Interviewer: The starting design is a 67-residue minibinder against bacterial 6-carboxy-5,6,7,8-tetrahydropterin synthase.

Target: MGTYLLTVKGHFDAAHHLYDYPGECRELHGHTWDVEVTVEGTQLDEIGIVYDFKSLKDDLASVLADYDHVLINAVVPFDEISPTAENLARVICERLQERVASRVRVSEVAVWESPIARLVYRP

Starting binder: GPLSPEMRRRAVARIDELAEQGLDFAEVVEEILQFFRDNGEDANDAAAQVLPEIAAIFKEYERRANQ

Structure prediction before any mutation:
């Protein structure tokens, strides 16, 4: 039995700073984040799709809306953990999994730190 | 500490100016950080206090663009 993978893209534009050192945090920065997510499933529905493309795009947009045009450090859990690409990818993955149908699994979240560098999280 | 009413007013005016020049949210945040550094404020703390005004301006621009 094969596995179907469905990938969609999203983005958000935010401010953040990292808790890089003991004591004083790094300076606050504005940053545009590009995000790609992949879900996987093995079952097609009665019309032959694993998951609706528009539904996945909307699910991702709903998750990313919480981080758009804000200070990420003020949004749970980033008030306690540093909003690094690593932590963002994992948190987005966990929140997206809560929204998608149970027949599919979020298998990958990629977060772009720059046009040439991405961080990939696989649960 | 809280921004003085005068400093807040100046910062909001600068935000409006930058947005009208076509800068995006991230660019405006960077320029406002510099504005506060140039004016002797703790830039991180000061910028955080005006983030709601920055966010409001960009939500309004997105609303206009979608009409």
């Amino acid at each position: 039995m094969g596995t179907y993978l469905l990938t969609v893209k999203g983005h958000f534009d935010a401010a953040h700073h990292l808790y890089d050192y003991p004591g004083e945090c790094r300076e606050l920065h504005g940053h545009t984040w590009d995000v790609e997510v992949t879900v996987e499933g093995t079952q097609l529905d009665e019309i032959g799709i694993v998951y609706d493309f528009k539904s996945l795009k909307d699910d991702l947009a709903s998750v990313l809306a919480d981080y758009d045009h804000v200070l990420i450090n003020a949004v749970v859990p980033f008030d306690e953990i540093s909003p690094t690409a690593e932590n963002l990818a994992r948190v987005i993955c966990e929140r997206l999994q809560e929204r998608v149908a149970s027949r599919v699994r979020v298998s990958e979240v990629a977060v772009w730190e720059s046009p040439i560098a991405r961080l990939v999280y696989r649960p | 500490g809280p921004l003085s009413p005068e400093m807040r007013r100046r910062a909001v005016a600068r935000i409006d100016e930058l947005a009208e020049q076509g800068l995006d949210f991230a660019e405006v945040v960077e320029e406002i950080l510099q504005f506060f550094r140039d004016n002797g404020e703790d830039a991180n703390d000061a910028a955080a206090q005006v983030l709601p005004e920055i966010a409001a301006i960009f939500k309004e621009y997105e609303r206009r663009a979608n009409q």

How does it sit on the target?

Designer: It has no reliable placement. All structures and outcomes here are computed predictions, untested by experiment.

Interviewer: Each candidate edits the incumbent, the best design so far. Is Phe25→Ile, in the binder's second helix, likely to harm binding?

Designer: Yes, it is predicted to be harmful, so the starting design stays. Neither version docks convincingly, so contacts cannot explain the difference.

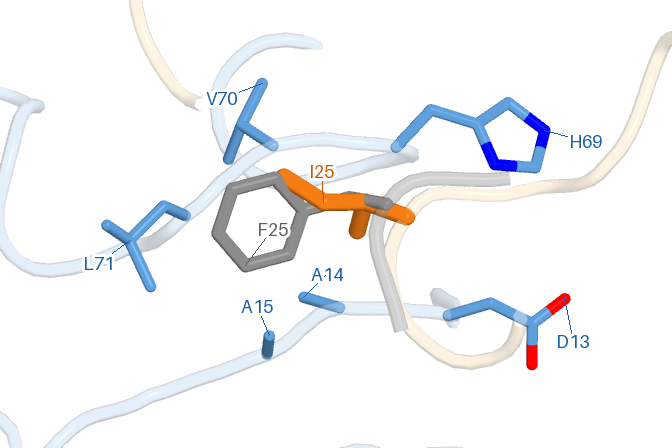
Phe25→Ile near target Asp13, Ala14 and His69, with the old binder laid onto the new pose, the old side chain gray, the new one orange and target residues blue. Throughout, dashed lines are the polar contacts of just the one model drawn; the text follows the consensus of the predictions, so the two can differ.

Interviewer: Asn44, in the binder's third helix, has no dependable contacts either. Does Asn44→Ser strengthen the hold?

Designer: Yes, predicted binding strengthens, and this becomes the incumbent. Ser44 hydrogen-bonds to the backbone of target Leu28. Its short side chain may let the helix settle close to that loop.

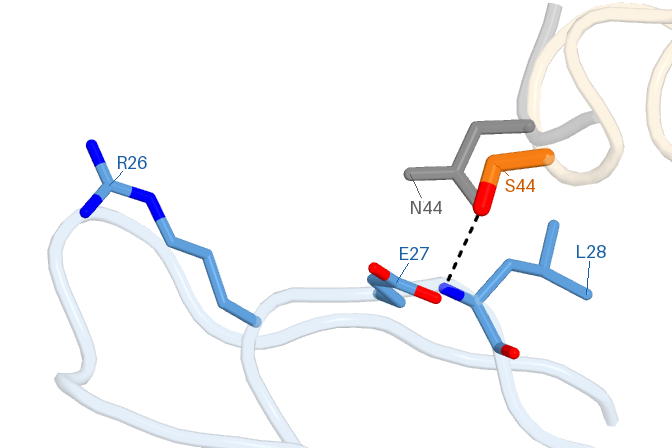
Asn44→Ser beside target Arg26, Glu27 and Leu28.

Interviewer: Asp24, in a binder loop, just grazes target Thr32. What does Asp24→Asn mean for target engagement?

Designer: Much stronger engagement is predicted, and the edit is carried forward. Asn24 lightly touches target Asp13 and Thr32. The amide probably relieves repulsion from the negatively charged Asp13 while preserving shape and polarity.

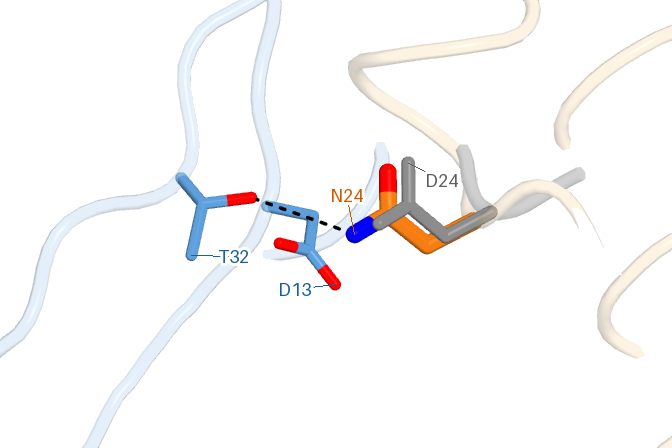
Asp24→Asn beside target Asp13 and Thr32.

Interviewer: Binder Phe25 now rests against target Asp13, Ala14 and His69. How would Phe25→Gln change the interaction?

Designer: It would be expected to weaken it greatly, and the binder no longer has a clear placement. A flexible, polar side chain presumably cannot replace the broad ring lying between the target's strand and loop.

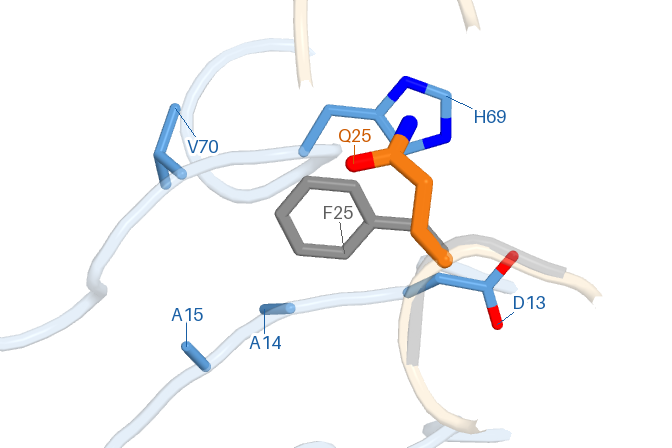
Phe25→Gln, laid onto the earlier design's pose, near target Asp13, Ala14 and His69.

Interviewer: Tyr61, in the binder's third helix, makes no consistent target contact. Is Tyr61→His a gain or a loss?

Designer: Seemingly neither; the prediction is a wash, and Tyr61 stays. Histidine finds no steady partner either, which suggests the position lies outside the interface.

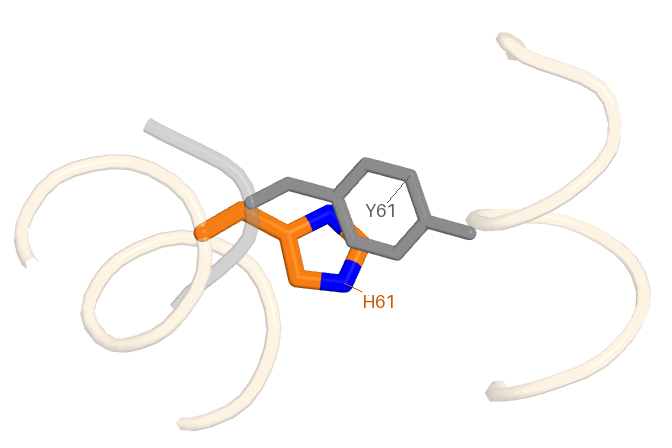
Tyr61→His, with no target residue close enough to draw.

Interviewer: Binder Glu30, in the second helix, lies against target Gly30 and hydrogen-bonds to its backbone. Would the Glu30→Asn candidate lose grip?

Designer: No, its modelled grip stays about the same, so the incumbent stands. Asparagine keeps both contacts. Elsewhere, binder Leu33 gains packing against target His29, while binder Arg37 loses its salt bridge to target Glu27. The backbone bond seems to matter more than the charge.

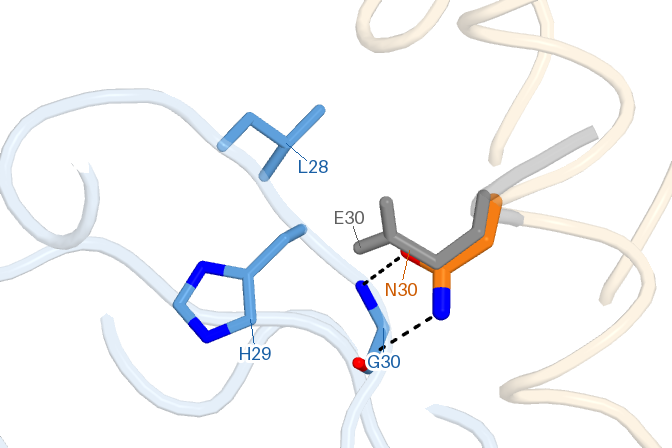
Glu30→Asn beside target Leu28, His29 and Gly30.

Interviewer: Is Phe25→Arg, replacing the ring against target Asp13, Ala14 and His69, likely to be harmful?

Designer: Yes, the predicted harm is large, and the pose becomes uncertain. Arginine could in principle pair with Asp13, but burying a charge and giving up the ring probably cost too much.

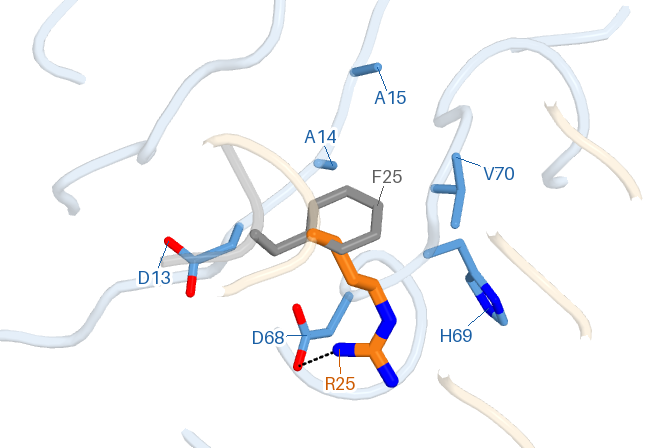
Phe25→Arg among target Asp13, Ala14, Asp68 and His69.

Interviewer: Does Glu30→Leu, at the residue bonded to the backbone of target Gly30, strengthen the hold?

Designer: No, predicted binding gets far weaker, with no settled pose. Leucine's side chain cannot hydrogen-bond, so it may cover a polar backbone group without giving it a partner.

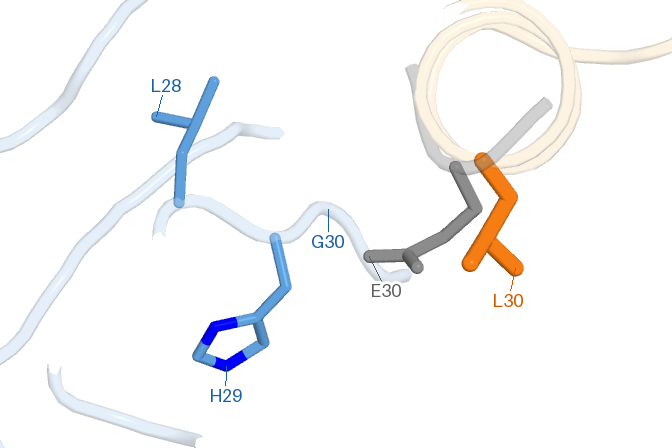
Glu30→Leu near target Leu28, His29 and Gly30.

Interviewer: At that same contact with target Gly30, what is the consequence of Glu30→Ser?

Designer: Much weaker engagement is expected. Serine only brushes Gly30, probably being too short to make the bond. The salt bridge from binder Arg37 to target Glu27 also goes, but asparagine loses that without evident cost, so it is unlikely to be the whole reason.

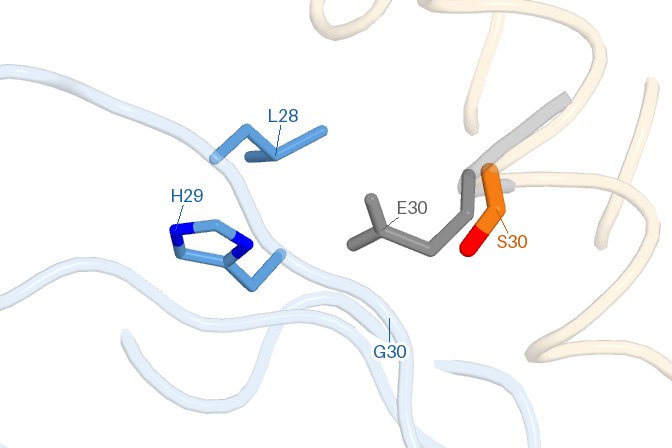
Glu30→Ser near target Leu28, His29 and Gly30.

Interviewer: Binder Ala26, in the second helix, sits against Gly30 and His31 on a target strand. How would Ala26→Gln change the interaction?

Designer: It would weaken it sharply in the predictions, leaving no trustworthy pose. The helix probably lies too close to the strand to accommodate a long side chain.

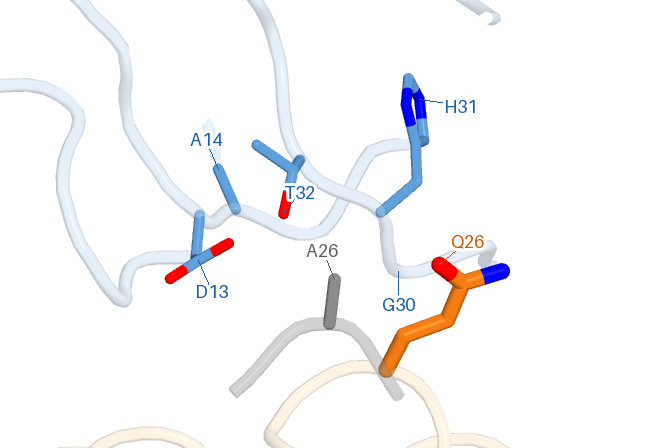
Ala26→Gln beside target Gly30, His31 and Thr32.

Interviewer: Binder Asn24 skims target Asp13 and Thr32. Is Asn24→Ile a gain or a loss, in your view?

Designer: A predicted loss. Isoleucine skims the same residues, so the contacts offer little explanation. Taken with the aspartate result, it suggests a preference for a polar but uncharged side chain.

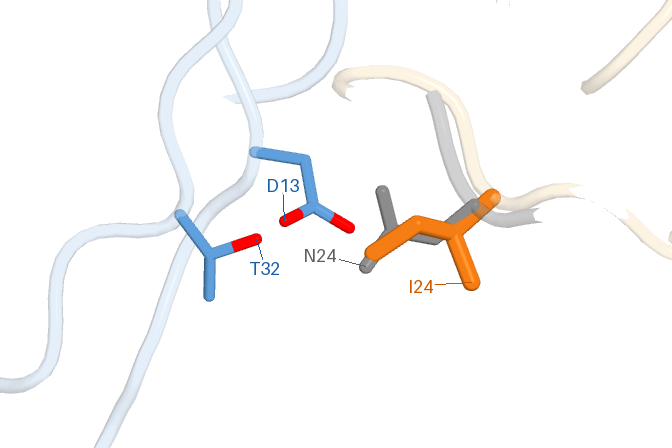
Asn24→Ile beside target Asp13 and Thr32.

Interviewer: Glu30→Phe replaces the side chain bonded to the backbone of target Gly30. Would that candidate lose grip?

Designer: Yes, its predicted grip loosens greatly, and its placement becomes unreliable. Like leucine, phenylalanine cannot make that bond, and its ring may also crowd the strand.

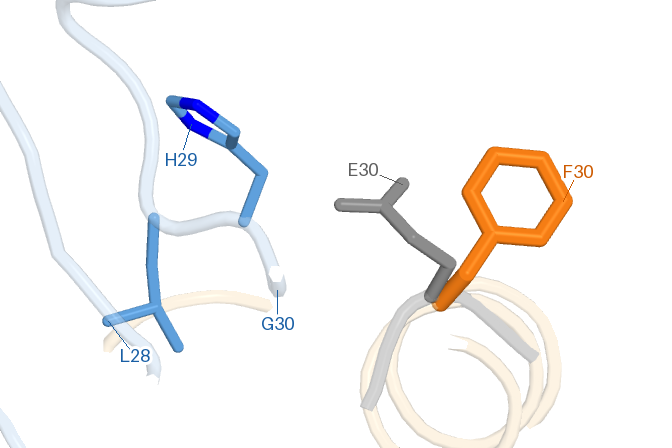
Glu30→Phe near target Leu28, His29 and Gly30.

Interviewer: Binder Phe58, in the third helix, leans on His69 in a target loop. Is Phe58→Thr likely to be harmful?

Designer: No, the computed benefit is large, making it the incumbent. Thr58 hydrogen-bonds to His69. Binder Ala55 and Lys59 now pack against that histidine, and binder Phe25 reaches target Ala15. Removing the bulky ring apparently lets the surfaces close up, while the hydroxyl gives histidine a polar partner.

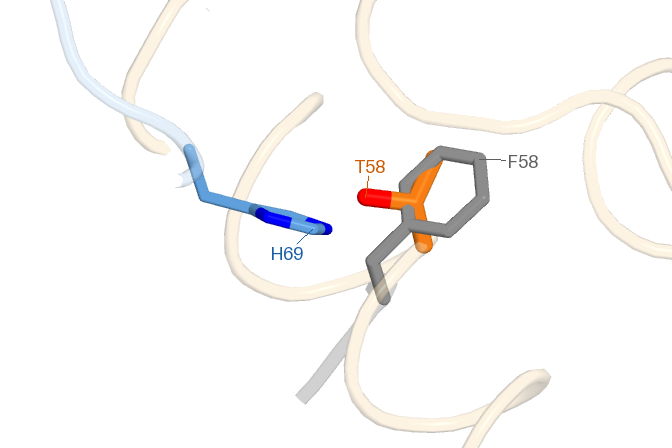
Phe58→Thr beside target His69.

Interviewer: Binder Ala26 still rests on target Gly30 and His31. Does Ala26→Thr strengthen the hold?

Designer: No, predicted binding gets weaker. Threonine keeps that packing and adds hydrogen bonds to target Asp13, Thr32 and the backbone of His31 and Thr32. But binder Thr58 loses its bond to target His69, and binder Asn24 and Phe25 lose packing against target Asp13 and Val70, respectively. The extra bulk may shift the binder, costing more than the new bonds repay.

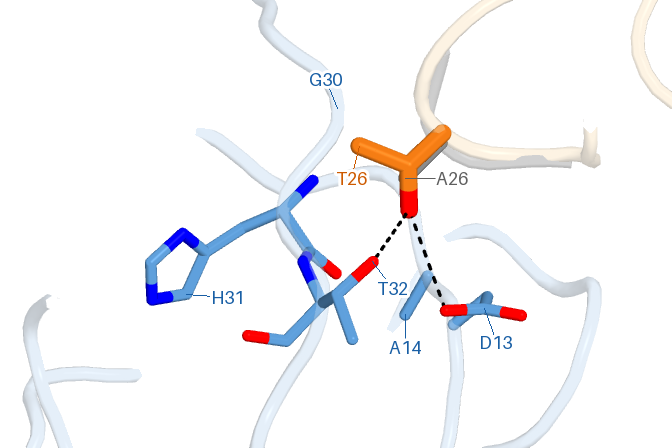
Ala26→Thr among target Asp13, Gly30, His31 and Thr32.

Interviewer: In the incumbent, Phe25 touches target Asp13, Ala14, Ala15, His69 and Val70. What does Phe25→His mean for engagement?

Designer: Weaker engagement is predicted. Histidine keeps Asp13, Ala14 and His69 but misses Ala15 and Val70, and binder Asn24 loses its packing against Asp13. The smaller, more polar ring seems to fill this patch only partly.

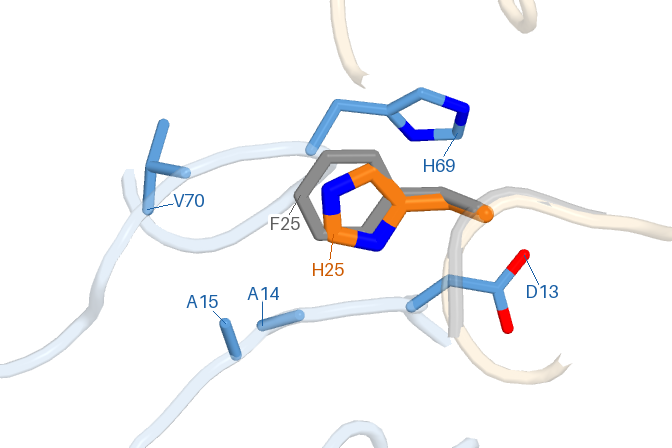
Phe25→His among target Asp13, Ala14, Ala15, His69 and Val70.

Interviewer: Binder Ser44 bonds to the backbone of target Leu28. How would Ser44→Glu change the interaction?

Designer: It would be expected to weaken it. Glutamate keeps the bond and lies against target Glu27 and Leu28, but its negative charge sits close to that of Glu27. Repulsion probably outweighs the added packing.

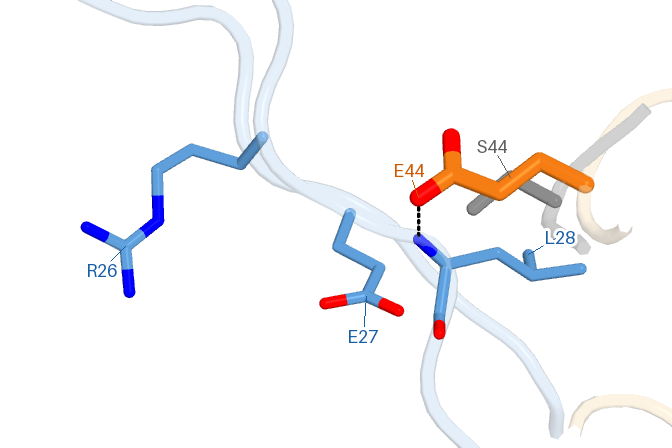
Ser44→Glu beside target Arg26, Glu27 and Leu28.

Interviewer: Binder Val29, in the second helix, nestles against target Ala15 and Gly30. Is Val29→Gln a gain or a loss?

Designer: A large predicted loss. Glutamine touches target Ala15 and Leu28 and hydrogen-bonds to the Gly30 backbone. That bond probably cannot repay burying a longer, polar side chain where compact, nonpolar valine fits.

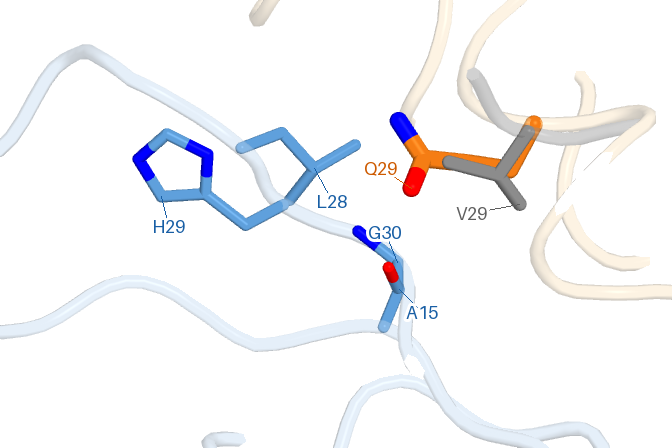
Val29→Gln among target Ala15, Leu28 and Gly30.

Interviewer: Binder Glu30 still bonds to the backbone of target Gly30. With Thr58 now in the binder, would Glu30→Asn lose grip?

Designer: No, the modelled grip again stays about the same, and Glu30 remains. Asparagine keeps the backbone bond and rests against Gly30, again suggesting that the charge is dispensable.

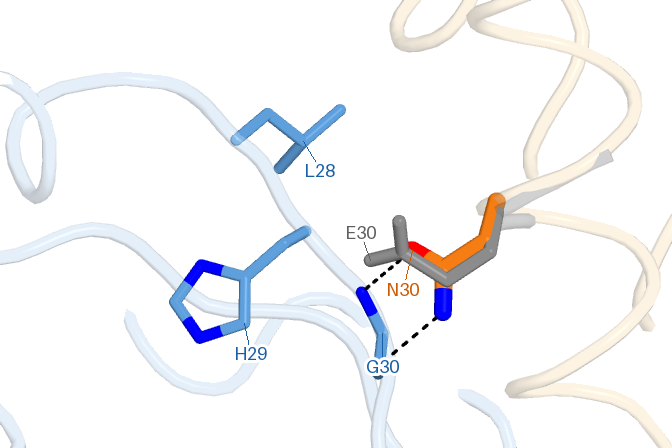
Glu30→Asn near target Leu28, His29 and Gly30.

Interviewer: Which design is best overall?

Designer: The one carrying Asn44→Ser, Asp24→Asn and Phe58→Thr. It ranks far above the start, and its predicted interface is confident.

Final binder: GPLSPEMRRRAVARIDELAEQGLNFAEVVEEILQFFRDNGEDASDAAAQVLPEIAAITKEYERRANQ

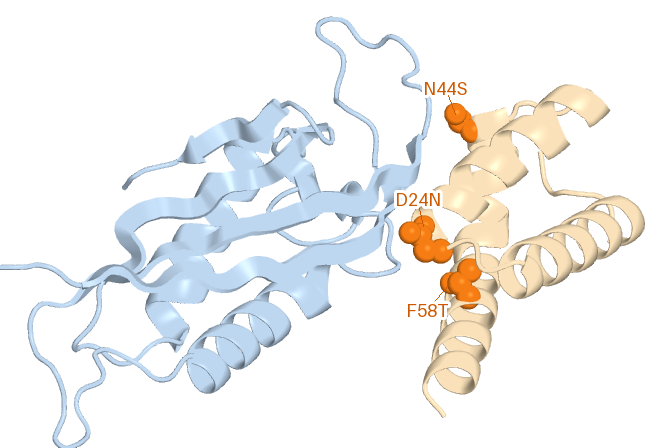
The final complex, with the target pale blue, the binder pale orange and the side chains that differ from the start as orange spheres.

Interviewer: What does this target want from a binder?

Designer: The predictions favor a close-fitting nonpolar center on the binder's second helix: Phe25 spanning target Asp13 to Ala15, His69 and Val70, small Ala26 against Gly30 and His31, and compact Val29 against Ala15 and Gly30.

Around it, they favor polar side chains of suitable length. Glutamate or asparagine at binder position 30 reaches the backbone of target Gly30, serine at 44 reaches that of Leu28, threonine at 58 bonds to His69, and neutral asparagine at 24 sits beside Asp13.

They disfavor acidic residues at 24 and 44, near target Asp13 and Glu27, extra bulk at 26 and 58, polar replacements at 25 and 29, and nonpolar or very short side chains at 30. An added hydrogen bond does not ensure better predicted binding if it disturbs the surrounding fit.